The target was an HMA domain-containing protein from unclassified Spirochaetota, possibly a single domain of it: MGHCSGCDGNCSGESCDTHSHGDCGGCEDITLTIKNFSQEAGRASLKMLSRFTAVKKSRLSGNKLLFKLASPSEITRIKSFLKDKGIQLV

The starting binder was a nanobody of 124 residues, numbered sequentially along the chain: QVQLVESGGGLVQPGGSLRLSCAASGFTFDDYIMGWFRQDPGKEREFVAALISEVNETAYADSVKGRFTISRDNAKNTLYLQMNNPKPEDTAVYYCARSGGSLIDFLRGNADYWGQGTQVTVSS

Predicted starting complex, target first:
């Protein structure tokens, strides 16, 4: 199962998984737009996002990265990491 | 060829310490999630700890948080699990694992390669 669903929003850290709805209690929905998009940049970005503990579900829609973020303070670190790896963000 | 070889298991007293090693060959850690799982006879394999080198993060099962530490030595291409203050419920076979997939899939027990395991017994 590649996405978290079924969470009810009051998950403890260990029990916020899953049951079919990528839902993460308290998560923010994040959209980042890839500048000068290529399929390679999109796929690399998804792979990188899938490694962060605060990112619960991610997908690519056109040139946009869509994900749920469990710790809003992590967005700066995630953006910096993507940029350092050569992903251009709008 | 990818190989994962665990060592360092054995008998340990409660409140003591033990360090497990996983010697890895055939790849470098930077592209993979590495981690430890454990399994009692007749039970499902349980996640213990993960090292996500690409993003410089670690994750721990709640049952071991604050007591166990995952780390690596790049020069030796070796993953470690430092087990401090072990308890009888930590008794299990411990497995090293590697995954090129997502963290969420790894936490669910989906890994590309597994070691053969090393037994840890915490005396009661």
């Amino acid at each position: 199962m590649g996405h978290c669903s079924g969470c009810d929003g009051n998950c403890s850290g260990e029990s916020c998984d899953t049951h079919s709805h990528g839902d993460c209690g308290g998560c923010e929905d994040i959209t980042l737009t890839i500048k000068n998009f290529s399929q390679e940049a999109g796929r690399a970005s998804l792979k990188m996002l899938s490694r962060f503990t605060a990112v619960k579900k991610s997908r690519l829609s056109g040139n946009k990265l869509l994900f749920k973020l469990a710790s809003p303070s992590e967005i700066t670190r995630i953006k910096s990491f993507l940029k350092d790896k050569g992903i251009q963000l709008v | 060829q990818v190989q994962l070889v665990e060592s360092g298991g054995g008998l340990v007293q409660p409140g003591g310490s033990l360090r497990l090693s996983c010697a890895a060959s055939g790849f470098t850690f930077d592209d993979y999630i590495m981690g430890w799982f454990r399994q009692d006879p007749g039970k499902e394999r349980e996640f213990v700890a993960a090292l996500i080198s690409e993003v410089n993060e670690t994750a721990y099962a709640d049952s071991v948080k604050g007591r166990f530490t995952i780390s690596r030595d790049n020069a030796k291409n070796t993953l470690y699990l430092q087990m401090n203050n072990p308890k009888p419920e930590d008794t299990a076979v411990y497995y090293c694992a590697r995954s090129g997939g997502s963290l969420i899939d790894f936490l669910r027990g989906n890994a590309d390669y597994w070691g053969q395991g090393t037994q840890v017994t915490v005396s009661s």

The site centred on the target's helical R51, flanked by S50 and the loop residues F52 and T53, with helical R77 and F81 nearby. The binder approached it with all three CDR loops. Every structure and outcome described here was computed by a predictive model, and none was measured in a laboratory.

## Mutant 1: Y32K, T58N, R108H

The binder's Y32, T58 and R108, one in each CDR, only grazed the target's R51, T53 and T18, respectively. Swapping all three ranked worse than the start. The mutant could not be placed confidently on the target, and no single swap could be blamed.

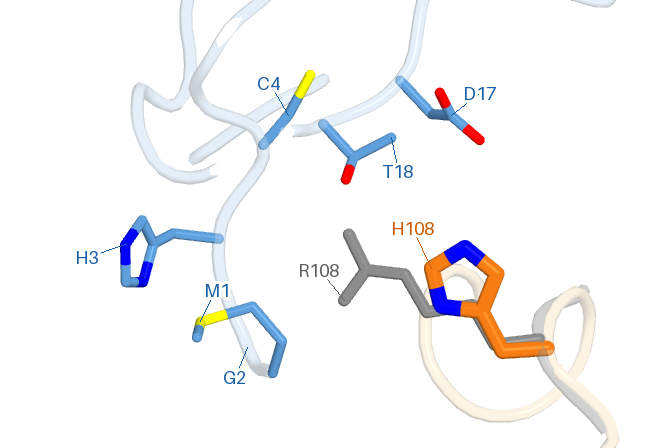
R108H, laid onto the earlier pose near target D17 and T18, with the old side chain gray, the new one orange and target residues blue. Here and below, any dashes link polar atoms that lie close in one sampled model; only those that persist from model to model count as bonds in the text.

## Mutant 2: S102G

In CDR3, S102 lightly brushed the target's S50. Glycine here scored below the start. The binding pose became uncertain, which so faint a contact did not explain.

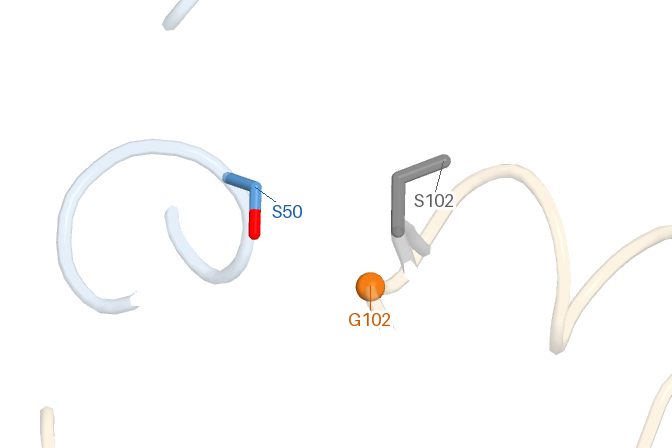
S102G beside target S50.

## Mutant 3: F29L

F29 of CDR1 made no steady contact with the target. Its replacement was predicted to be deleterious, leaving no reliable pose. A phenylalanine here often supports CDR1 from within, so leucine may have loosened the loop.

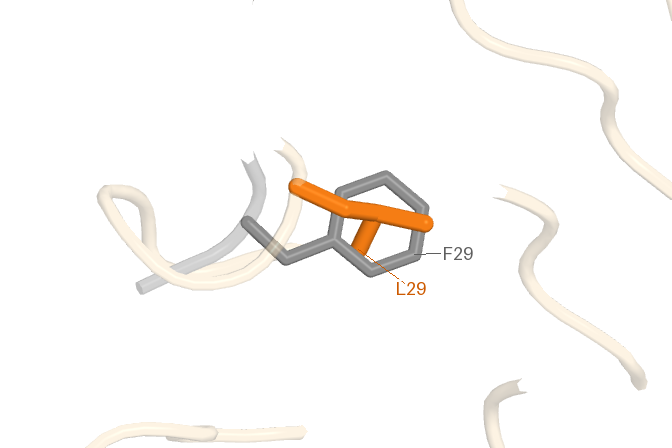
F29L, laid onto the earlier pose, with no target residue close enough to draw.

## Mutant 4: L103Y

L103 in CDR3 formed a backbone-to-backbone hydrogen bond with the target's S50 and rested against T53. Tyrosine came out far ahead in the prediction and gave a new running best. Both contacts persisted in a shifted pose. The broad ring may have covered this surface better, although the contacts alone did not account for the gain.

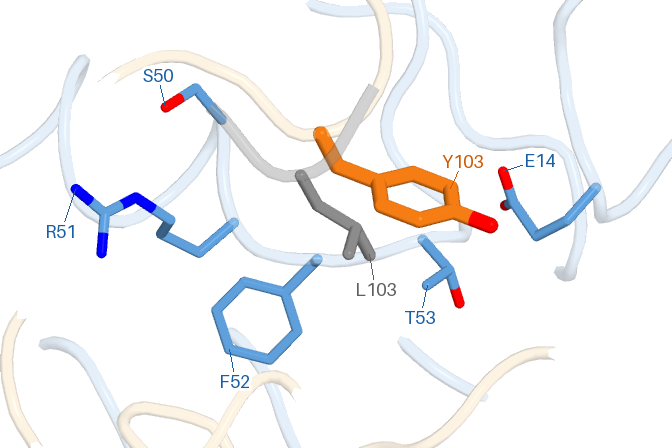
L103Y with target S50, R51, F52 and T53.

## Mutant 5: A59N, G101W, R108H

The binder's G101 hydrogen-bonded through its backbone to the target's R51, while A59 and R108 skimmed T53 and D8. The triple mutant ranked far worse than the running best. No dependable pose emerged. Tryptophan may have distorted the loop at R51, but its effect was not isolated.

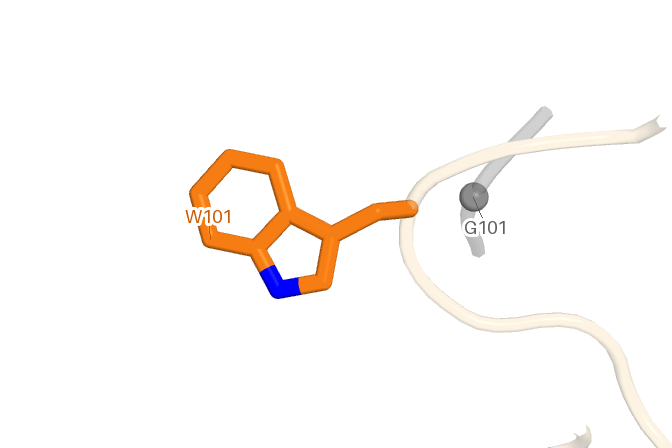
G101W, laid onto the earlier pose, with no target residue close enough to draw.

## Mutant 6: I104Q, F106Y

In CDR3, I104 had only marginal contact with the target's V55 and K56, and F106 had no steady partner. The pair of swaps was predicted to be beneficial and was carried forward. The pose shifted and Q104 lay against K56, while Y106 still made no lasting contact. A polar amide plausibly suited the lysine's surroundings, though the credit belonged to the pair.

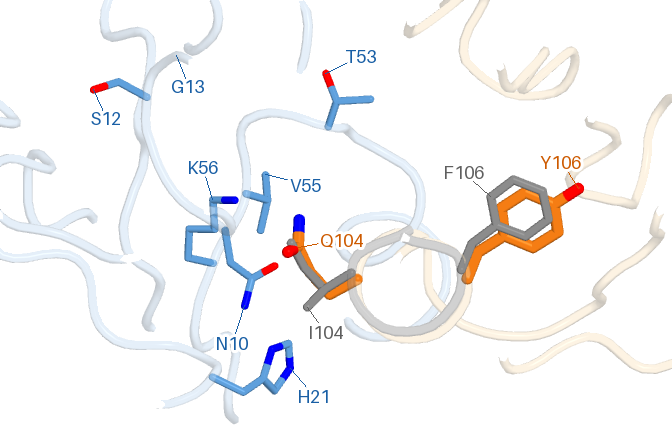
I104Q and F106Y, with target residues including T53, V55 and K56.

## Mutant 7: G100Y, Q104D

The backbone of the binder's G100 bonded to the target's R51, and Q104 leaned on K56. This mutant scored far below the running best. Y100 kept the backbone bond and pressed against the target's K47, while D104 formed a salt bridge with K56. In the shifted pose, the binder's E54 gained a salt bridge to K47 but left F81. The new charge pairs perhaps failed to repay that lost packing.

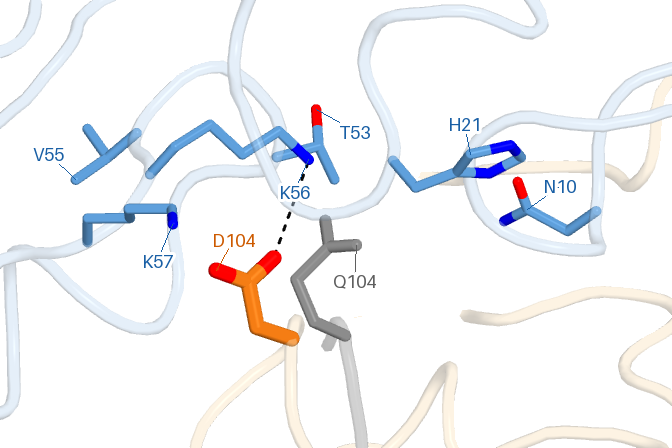
Q104D near target V55, K56 and K57.

## Mutant 8: S53V, G100N, S102G

The binder's S53, in CDR2, had no steady contact; G100 held the target's R51 through its backbone, and S102 grazed S50. The combination ranked better and became the running best. The pose shifted, and N100 added a hydrogen bond to the target's K47 while retaining R51. V53 and G102 gained no contacts. The amide's bond was a plausible but unisolated cause, and S102G, unfavorable alone in the starting design, was accommodated here.

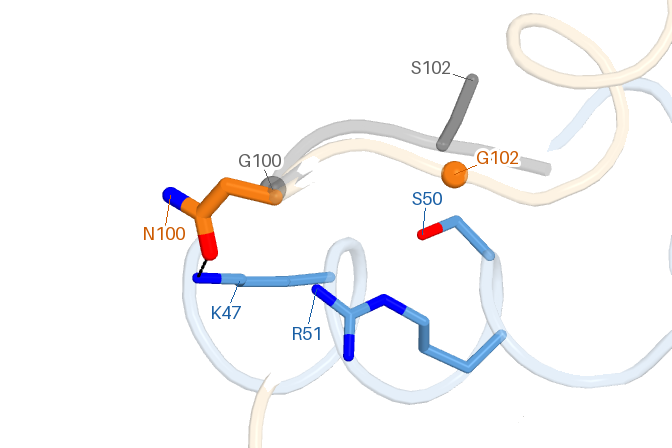
G100N and S102G with target K47, S50 and R51.

## Mutant 9: E54Y, G102Q, Q104E

E54 of CDR2 formed a salt bridge with the target's R51 and packed against F81; G102 brushed S50, and Q104 met K56. The three swaps fell far behind in the prediction, with no trustworthy pose. Removing the acid paired with R51 was a likely cost, although either CDR3 swap could have contributed.

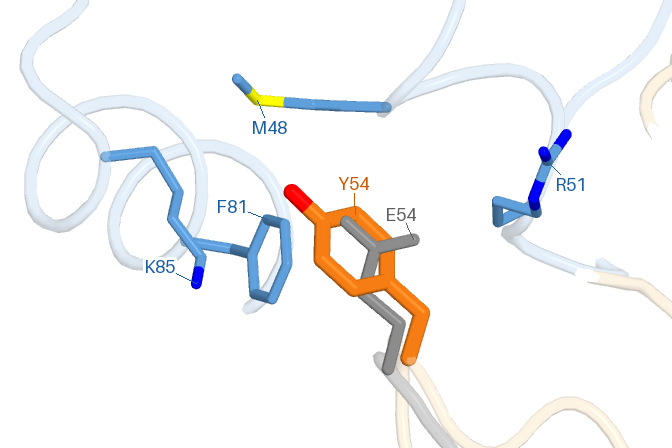
E54Y among target M48, R51, F81 and K85.

## Mutant 10: I33L, N100Y

I33 of CDR1 lay against the target's R51, and N100 hydrogen-bonded to both K47 and R51. The double mutant ranked worse. Both positions kept their R51 contacts in a shifted pose, but Y100 merely packed against K47. The lysine may have preferred a hydrogen-bonding amide to a ring, though L33 also altered the shape beside R51.

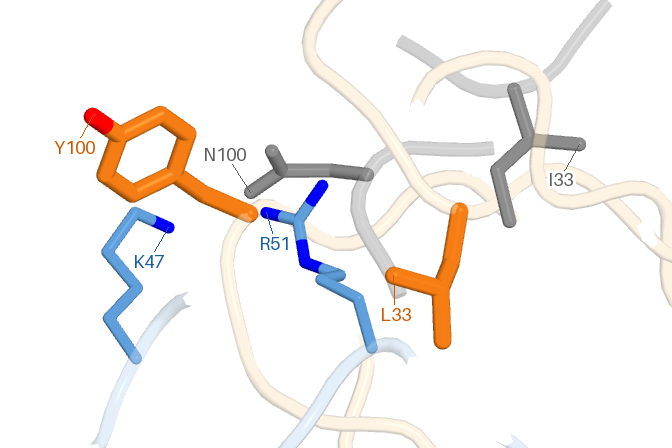
N100Y and I33L with target K47 and R51.

## Mutant 11: I52E

The binder's I52, in CDR2, packed against the target's R51. Glutamate was predicted to be strongly deleterious, and the model could not settle on a pose. Despite the arginine's positive charge, this position probably needed a nonpolar surface against its side chain.

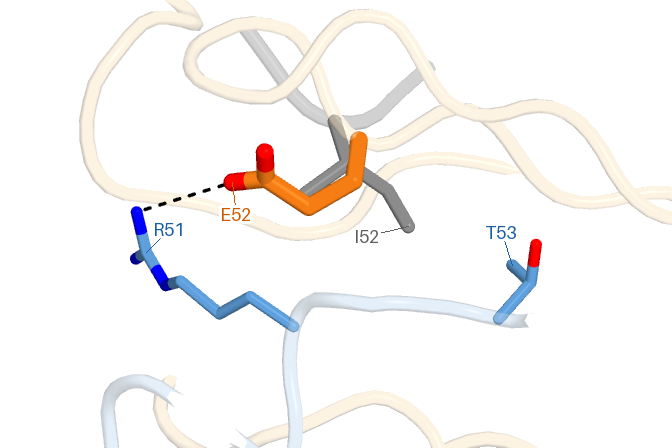
I52E near target R51 and T53.

## Mutant 12: Y103S

The binder's Y103 bonded to the backbone of the target's S50 and covered T53. Serine scored far below it. S103 kept that bond, added another to the S50 backbone and touched R51, but neither it nor the binder's E57 still packed on T53. The extra bond apparently could not replace the ring's bulk.

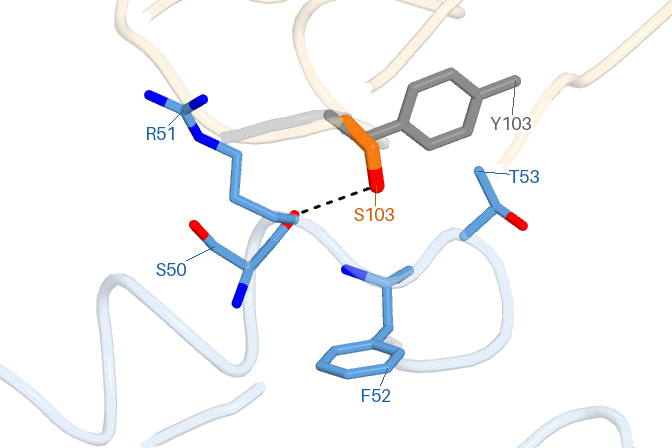
Y103S with target S50, R51, F52 and T53.

## Mutant 13: I52L, E57Q

I52 rested on the target's R51. E57, also in CDR2, packed against and hydrogen-bonded to T53 and formed a salt bridge with R77, despite lying near the like-charged E74. The mutant came out far behind in the prediction. L52 still met R51, while Q57 retained T53, hydrogen-bonded to E74 and only packed against R77. Losing the salt bridge may have outweighed the relief from repulsion, although leucine could have shared the blame.

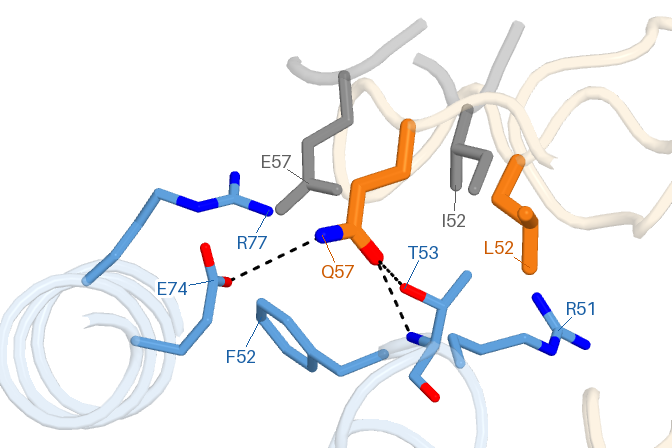
E57Q and I52L with target R51, F52, T53, E74 and R77.

## Mutant 14: N100R, G102F, Y103L

In CDR3, N100 bonded to the target's K47 and R51, G102 skimmed S50, and Y103 engaged S50 and T53. These swaps together ranked far worse. No confident placement remained. Arginine brought positive charge toward two basic residues, and leucine undid an earlier gain; both were plausible liabilities.

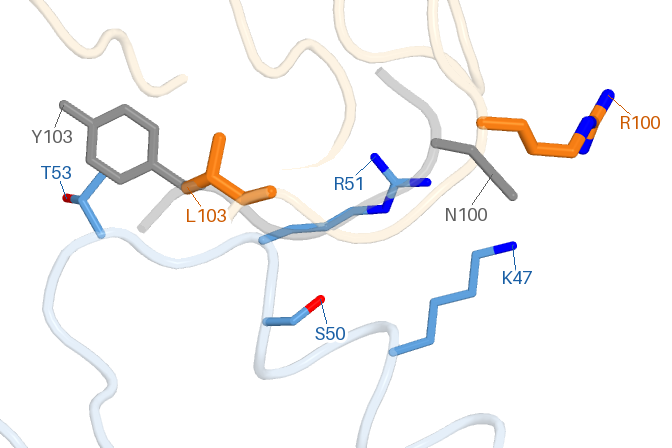
Y103L and N100R with target K47, S50, R51 and T53.

## Mutant 15: I52V, E57M, G101E

The binder's I52 and G101 both contacted the target's R51, while E57 linked T53 and R77. Changing all three was predicted to be highly deleterious and left the pose unresolved. Methionine could not preserve the salt bridge, but the smaller valine or the added acid might also have mattered.

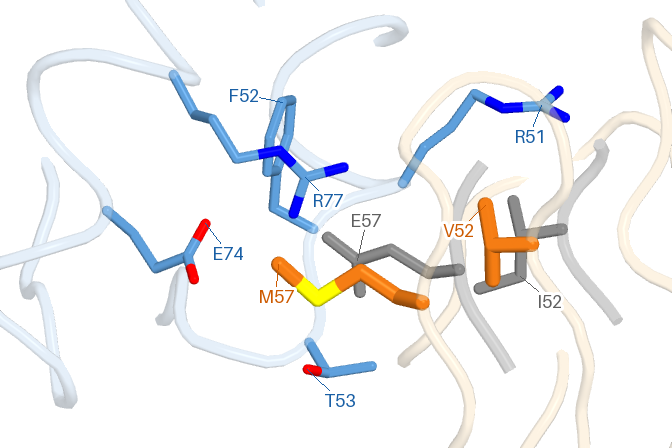
E57M and I52V with target R51, F52, T53, E74 and R77.

## Mutant 16: G101I

G101 of CDR3 met the target's R51 through a backbone hydrogen bond. Isoleucine scored below the running best. That bond survived, and the binder's N100 gained another to R51, so the contacts did not explain the decline. Since every mutant replacing G101 fared worse, the loop may have relied on glycine's backbone freedom.

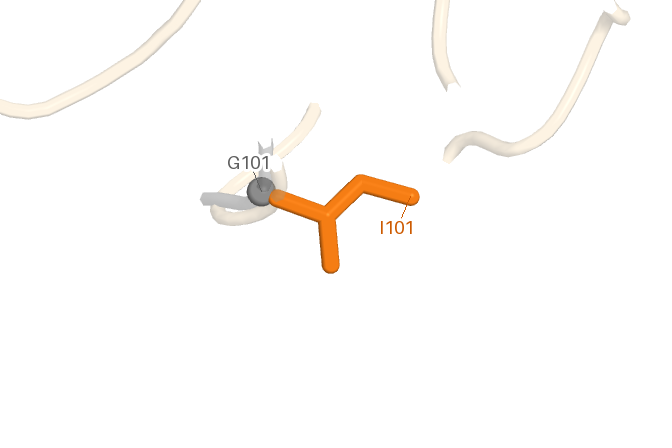
G101I, with no target residue close enough to draw.

## The final design and what the target favored

Mutant 8 was the best overall, carrying S53V, G100N, S102G, L103Y, I104Q and F106Y. It ranked far better than the start and had a confidently predicted interface: QVQLVESGGGLVQPGGSLRLSCAASGFTFDDYIMGWFRQDPGKEREFVAALIVEVNETAYADSVKGRFTISRDNAKNTLYLQMNNPKPEDTAVYYCARSNGGYQDYLRGNADYWGQGTQVTVSS

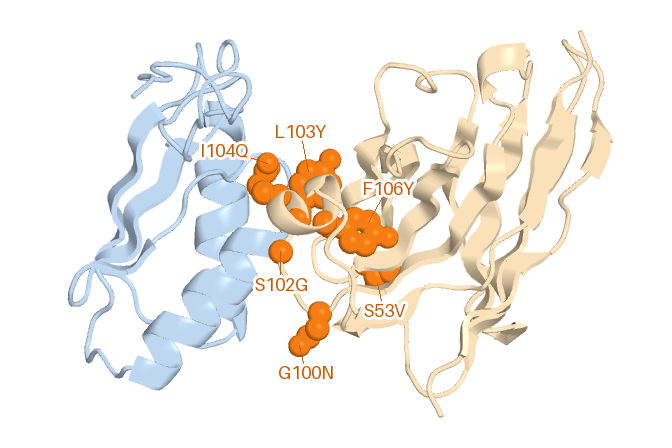
The final complex, with the target pale blue, the binder pale orange and side chains differing from the start as orange spheres.

The predictions favored a binder that surrounded the target's R51 with nonpolar packing from I33, I52 and V55, a salt bridge from E54, and backbone hydrogen bonds from D31, N100 and G101. The binder's V55 also packed against the target's F52 and F81, while an acid at binder position 57 tied T53 to R77.

In CDR3, the clearest preference was for tyrosine at 103, over the target's T53, followed by glycine at 101. Neutral amides at 100 and 104, facing the target's K47 and K56, were favored too, though only in combined swaps. The predictions argued against an acid at binder position 52, a small residue at 103, bulk at 101 and leucine at 29. Less certainly, they disfavored removing the acids at 54 and 57, placing large residues at 100, or adding an acid at 104.